Client: My target is an HTH hxlR-type domain-containing protein from an unclassified Devosia. The site spans helix, strand and loop, mixing greasy side chains with charges and backbone polar groups. How can a nanobody cover the greasy parts while giving the polar ones partners to replace water?

The target, possibly a single domain, is: MDTGEAIAVARRRVKQVREDEPLRPLAERCPIRGVLDKLGDKWSMLVILELAGGECRFSELRRRIPDISQKMLTQTLRILQRDGLVGRTVHPSVPPAVSYDLTVMGKSLLTPFGALVAWADEHHPAVVTAREAFDTEQG

The starting nanobody is: QVQLVESGGGLVQAGGSLRLSCAASGSTRRILNMGWYRQAPGKQRELVAAIDVVGIAIYADSVKGRFTLSRDNAKNTVYLQMNSLKPEDTAVYYCNVNIGNNYWGQGTQVTVSS

Consultant: All structures and outcomes here are computed, so any verdict on binding is a prediction and not a measurement. Numbering runs sequentially along each chain, with no antibody scheme.

At the start, the binder's Asn33 in CDR1 and Asp52 and Ile58 in CDR2 lie against the target's helical Val104, and Asn33 hydrogen-bonds to its backbone. Binder Leu32 rests on target Gly84. In CDR3, Gly100 and Asn102 pair backbone to backbone with the target's strand residue Arg88. Gly100 and Asn101 also bond to target Gln81, and Asn102 to target Thr89 and Asp101. Framework Trp104 leans on that threonine.

Client: Each step alters the incumbent, the best design so far. What does L32P+N33Q+D52N+G100H do?

Consultant: It underperforms the start in silico. No reliable pose emerges, so the new contacts are unknown. Proline restricts the CDR1 backbone, and histidine adds bulk where binder Gly100 meets the target's Gln81 and Arg88. Either could hurt, but the substitutions cannot be judged separately.

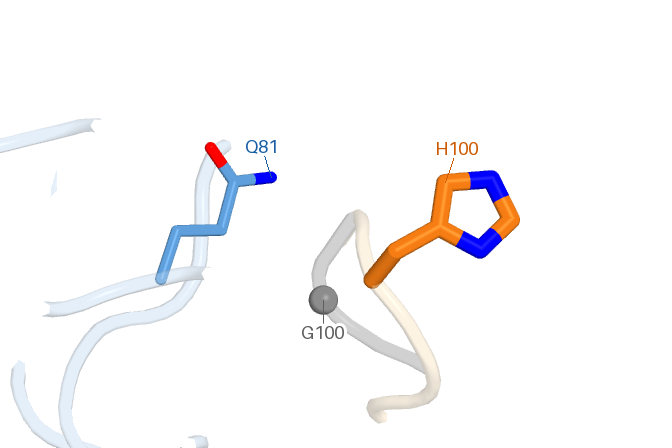
G100H is laid onto the earlier pose near target Gln81, with the old side chain gray, the new one orange and target residues blue. In every panel, a dashed line is a polar contact in that particular model; the discussion ignores those that don't recur across predictions.

Client: And N33D+D52T+V53L+I58L?

Consultant: This also underperforms in silico, without a trustworthy pose. Binder position 53 has no steady contact to begin with, but the others all border target Val104. Altering them together may disturb the fit around it.

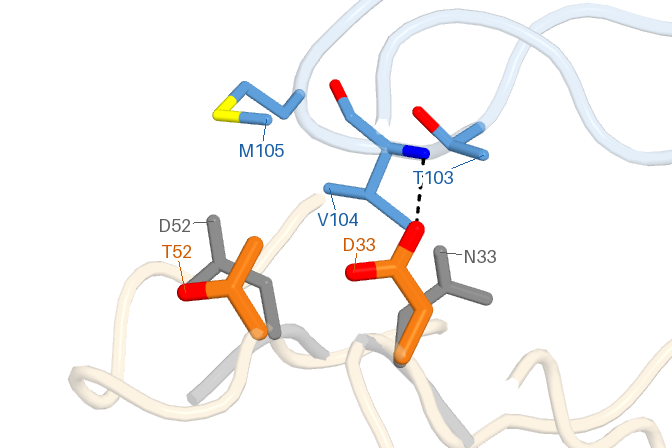
N33D and D52T are shown with target Thr103, Val104 and Met105.

Client: What about L32N+N33E+D52L+N102R?

Consultant: It outperforms the start in silico by a wide margin and becomes the incumbent. Binder Arg102 keeps the backbone pairing with target Arg88 and gives up the bond to Thr89. It now lies along target Gly87 and Asp101, forms a salt bridge with that aspartate, and bonds to the backbone of target Leu102.

Binder Glu33 keeps the bond to Val104's backbone and extends its packing to target Thr103. Leu52 replaces a charge beside Val104 with hydrocarbon, and framework Leu47 joins it there. Binder Asn32 only grazes Gly84, while Asn101 switches from target Gln81 to Arg88. Better charge pairing and a greasier surround for the valine are plausible reasons, though the credit belongs to the set.

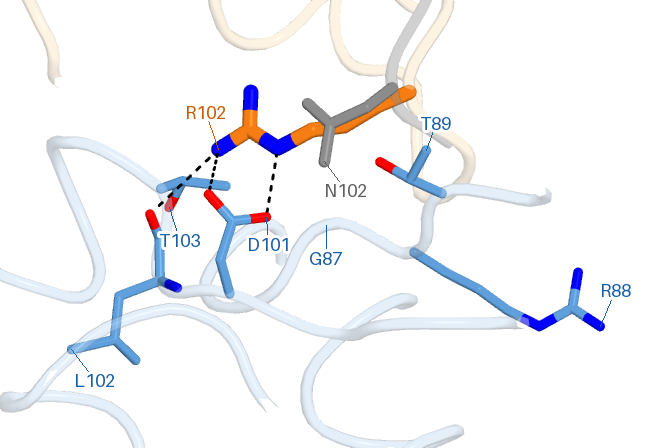
N102R is shown with target Gly87, Arg88, Thr89, Asp101 and Leu102.

Client: From there, how does E33T+L52D+V53L+R102N fare?

Consultant: In silico it underperforms the incumbent badly, and no pose is dependable. The binder loses the arginine that pairs with target Asp101, shortens residue 33 and puts a charge back beside target Val104. Any of these might contribute.

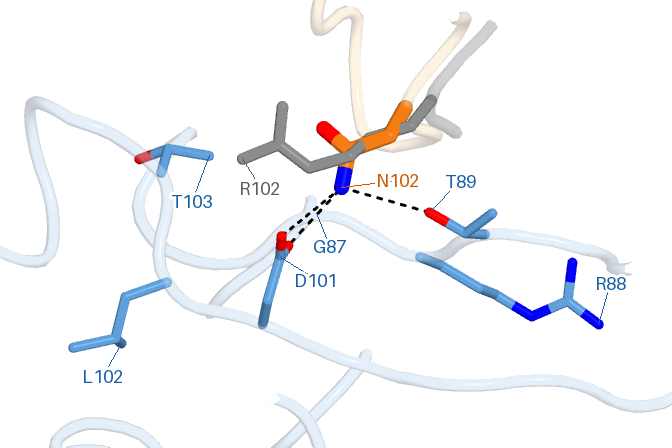
R102N is shown with target Gly87, Arg88, Thr89, Asp101 and Leu102.

Client: What happens with N98V alone, in CDR3?

Consultant: The variant heavily underperforms in silico. Binder Asn98 only brushes the target's Val86, Gly87, Arg88 and Thr103. Valine packs against Thr103, and the binder gains contacts from Asn101 to Gln81 and Trp104 to Thr89, but Gly100 loses its backbone bond to Arg88. I infer that the branched side chain shifts the loop, and that the additions cannot make up for poorer strand pairing.

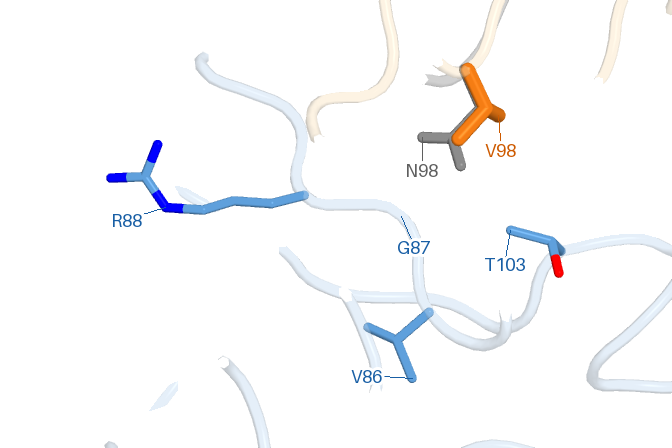
N98V is shown with target Val86, Gly87, Arg88 and Thr103.

Client: And A57I, in CDR2?

Consultant: That underperforms in silico. Neither side chain touches the target steadily. Elsewhere, binder Glu33 comes off target Thr103, and binder Asn101 trades Arg88 for Gln81. The effect seems indirect, and the contacts do not reveal its cause.

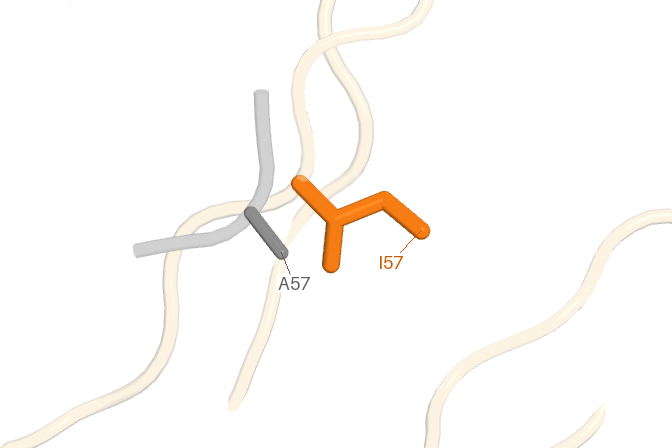
A57I is shown with no target residue close enough to draw.

Client: How about E33F+N98H+G100L+R102L?

Consultant: It underperforms severely in silico, with no credible pose. Phenylalanine cannot reproduce binder Glu33's bond to the target backbone, and leucine cannot form Arg102's salt bridge. Added bulk at binder positions 98 and 100 may also crowd the target's strand.

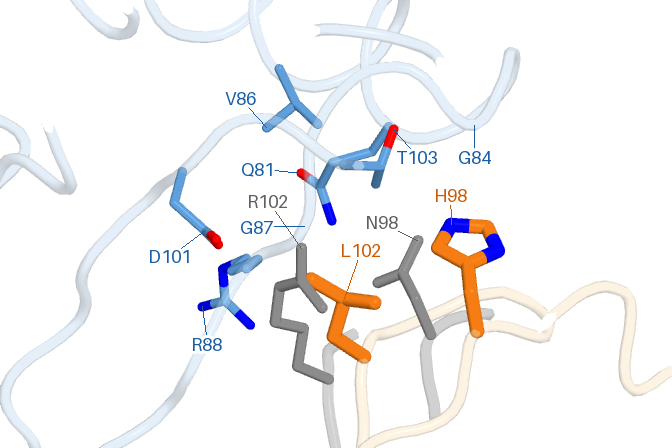
R102L and N98H are laid onto the earlier pose near target Val86, Gly87, Arg88, Asp101 and Thr103.

Client: What does I58A do?

Consultant: It outperforms the incumbent in silico and is carried forward. Binder Ala58 touches target Val104 just as isoleucine does, so the contacts do not explain the gain. Perhaps a methyl group lets the valine settle more comfortably among the binder's Leu47 and Leu52.

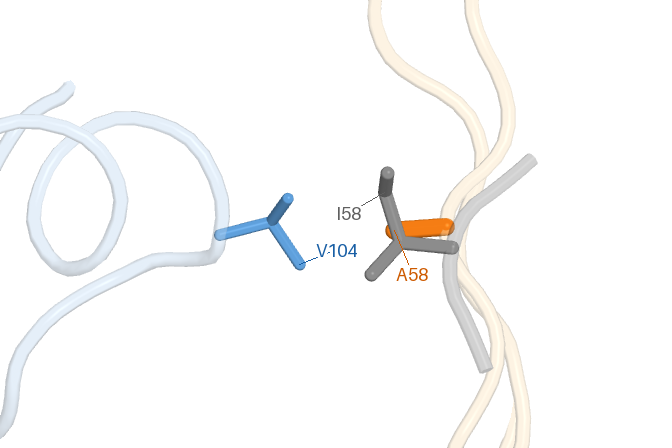
I58A is shown with target Val104.

Client: With that in place, what about E33M+N98L+G100S+R102A?

Consultant: The set strongly underperforms in silico and yields no convincing pose. Methionine has length but lacks binder Glu33's carboxylate, and alanine cannot reach for target Asp101 as arginine does. Those losses are plausible causes, although the other CDR3 substitutions could matter too.

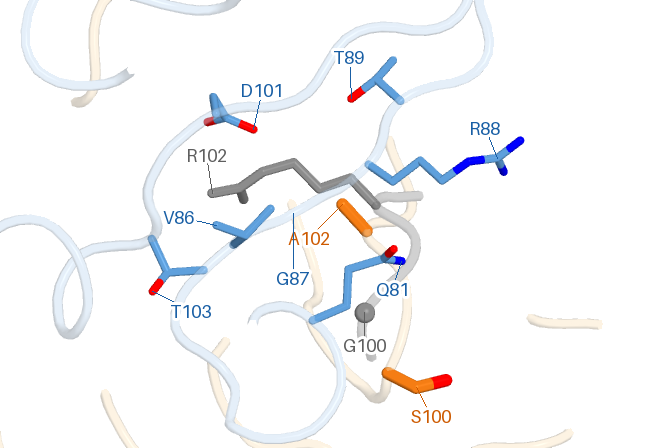
R102A and G100S are laid onto the earlier pose near target Gln81, Gly87, Arg88, Thr89 and Asp101.

Client: And N32L+E33Q+A58L+R102N?

Consultant: Here the design underperforms by a long way in silico. Binder Gln33 still bonds to target Val104's backbone but leaves Thr103. Binder Asn102 retains the strand pairing and hydrogen-bonds to target Thr89 and Asp101, without the salt bridge or the bond to Leu102. Binder Leu58 still meets Val104, Leu32 hardly touches Gly84, and Asn101 moves from Arg88 to Gln81. Several modest losses may be adding up.

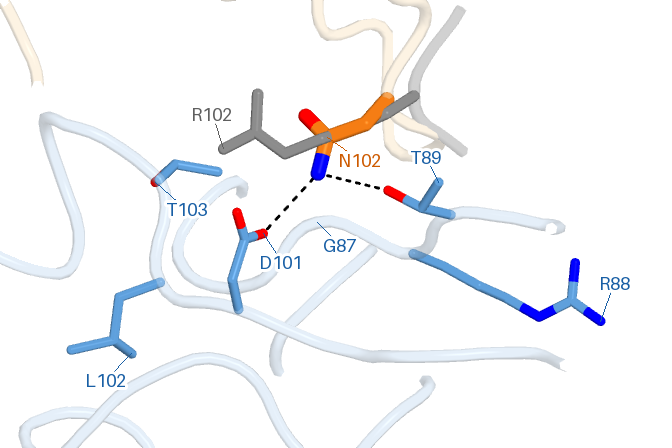
R102N is shown with target Gly87, Arg88, Thr89, Asp101 and Leu102.

Client: What about E33D by itself?

Consultant: In silico, it underperforms sharply. Aspartate keeps the charge, yet loses the bond and packing with target Val104 and merely skims Thr103. Binder Leu52 also comes away from the valine. Glutamate's extra methylene probably positions the carboxylate while supplying packing surface. Length is not everything, since the equally short asparagine makes that backbone bond in the starting design.

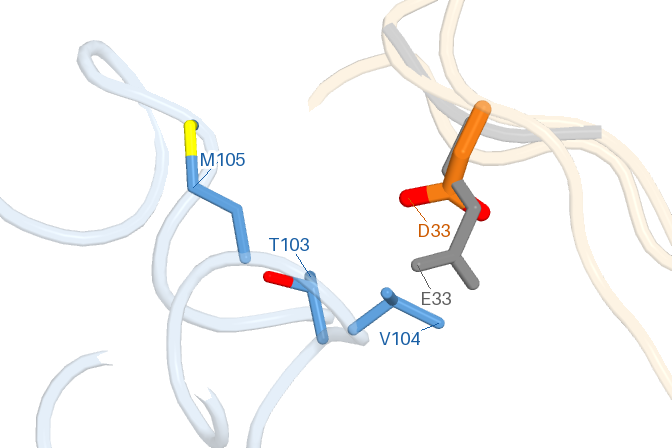
E33D is shown with target Thr103, Val104 and Met105.

Client: How does N101Y compare?

Consultant: It draws level in silico, so the incumbent stays. Binder Asn101 hydrogen-bonds to target Arg88, whereas tyrosine packs against it. Aromatic rings often lie well against arginine, so one interaction may simply compensate for the other.

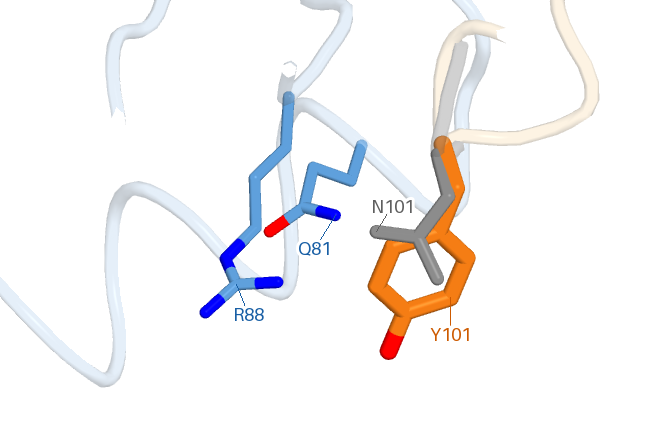
N101Y is shown with target Gln81 and Arg88.

Client: And N32Q+A58L+G100A+N101S?

Consultant: That combination greatly underperforms in silico. Binder Ala100 holds the backbone bond to target Gln81 but loses the one to Arg88, and Ser101 also turns from Arg88 to Gln81. Binder Gln32 makes no steady contact, while Leu58 remains on Val104. The loosened strand pairing echoes N98V and may mean that glycine's flexibility or small size matters, but G100A is not isolated here.

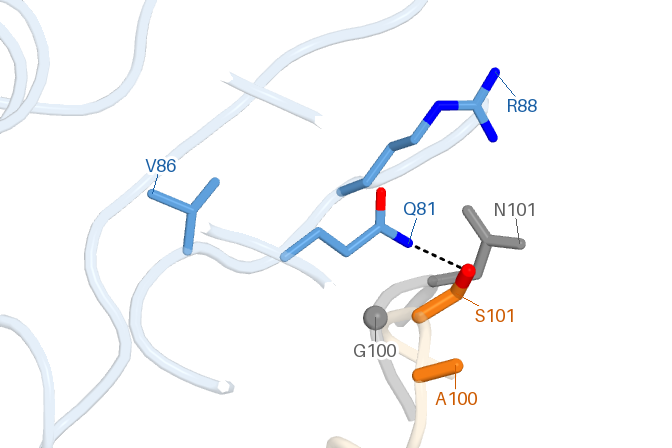
G100A and N101S are shown with target Gln81, Val86 and Arg88.

Client: What does R102N do alone?

Consultant: On its own it underperforms in silico. Binder Asn102 preserves the backbone pairing and bonds to target Thr89 and Asp101, but the salt bridge and the bond to target Leu102 disappear. Binder Glu33 gains a bond to Met105's backbone, while Ala58 leaves Val104 and Asn101 releases Arg88. This supports a contribution from arginine itself, probably through its reach and positive charge.

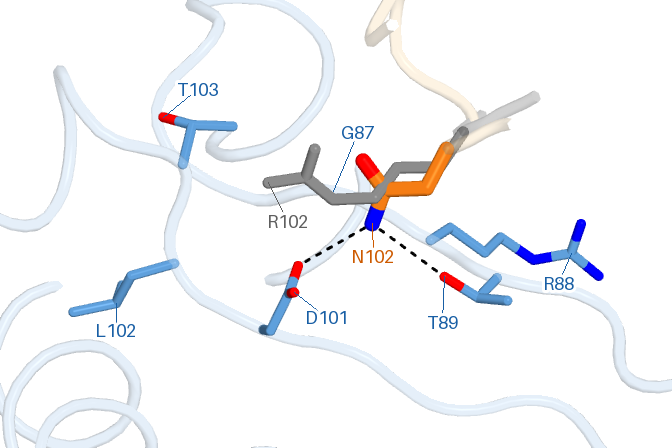
R102N is shown with target Gly87, Arg88, Thr89, Asp101 and Leu102.

Client: What about N32T+L52A+G100Y+R102W?

Consultant: It underperforms drastically in silico, and its pose is too uncertain to read. Alanine offers target Val104 less surface than leucine, and large rings replace both the binder's glycine at the strand and its salt-bridging arginine. Which matters most is unresolved.

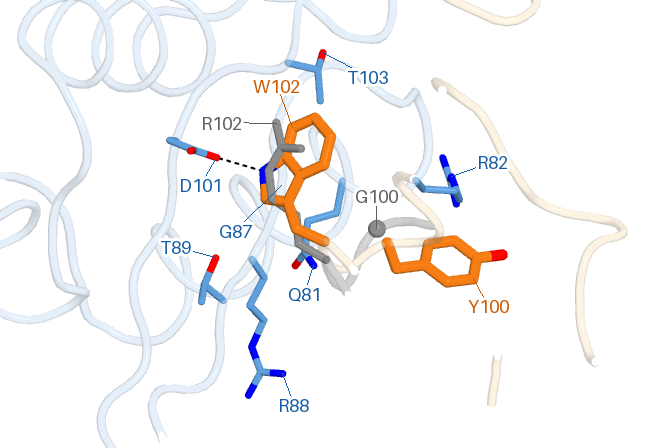
R102W and G100Y are laid onto the earlier pose near target Gln81, Gly87, Arg88, Thr89 and Asp101.

Client: And R102F?

Consultant: Phenylalanine underperforms arginine in silico by a large margin. It keeps the backbone pairing and spreads over target Gly87, Arg88, Asp101 and Thr103, but loses the salt bridge and the bond to Leu102. The neighboring changes match those with R102N. The ring probably covers the target's carboxylate without offering a polar partner, which would explain why asparagine costs less.

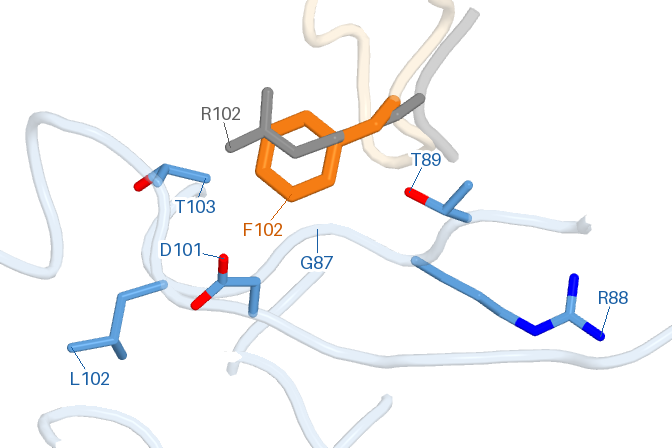
R102F is shown with target Gly87, Arg88, Asp101, Leu102 and Thr103.

Client: Which design comes out best overall?

Consultant: The one carrying L32N+N33E+D52L+I58A+N102R. It far outperforms the start in silico, though its predicted interface is only moderately confident.

Its sequence is: QVQLVESGGGLVQAGGSLRLSCAASGSTRRINEMGWYRQAPGKQRELVAAILVVGIAAYADSVKGRFTLSRDNAKNTVYLQMNSLKPEDTAVYYCNVNIGNRYWGQGTQVTVSS

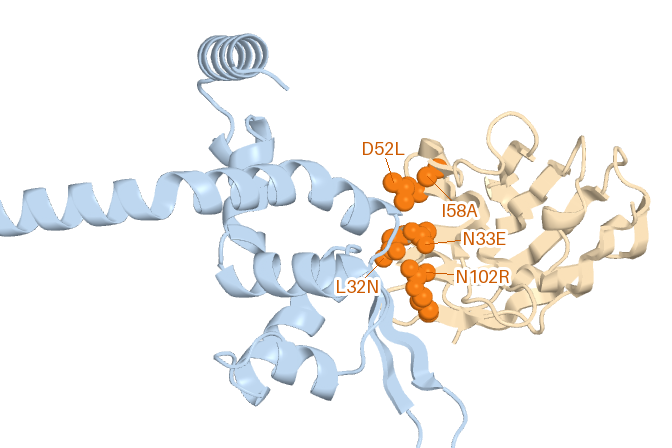
The final complex shows the target in pale blue, the binder in pale orange and side chains that differ from the start as orange spheres.

Client: So what does this target want from a binder?

Consultant: The predictions favor a binder that surrounds target Val104 and pairs with the strand at Arg88. Around the valine, they favor the binder's nonpolar Leu47 and Leu52, a small Ala58, and Glu33 bonding to the target backbone. Leu52's support comes only from combined substitutions.

Along the strand, they favor keeping binder Asn98 and Gly100, with Arg102 meeting target Asp101 and the backbone of Leu102, and Trp104 against Thr89. Binder position 101 accepts asparagine or tyrosine.

They disfavor aspartate at binder position 33, isoleucine at 57, valine at 98, and asparagine or especially phenylalanine at 102. Extra hydrophobic packing is not predicted to repay a lost backbone bond or salt bridge here.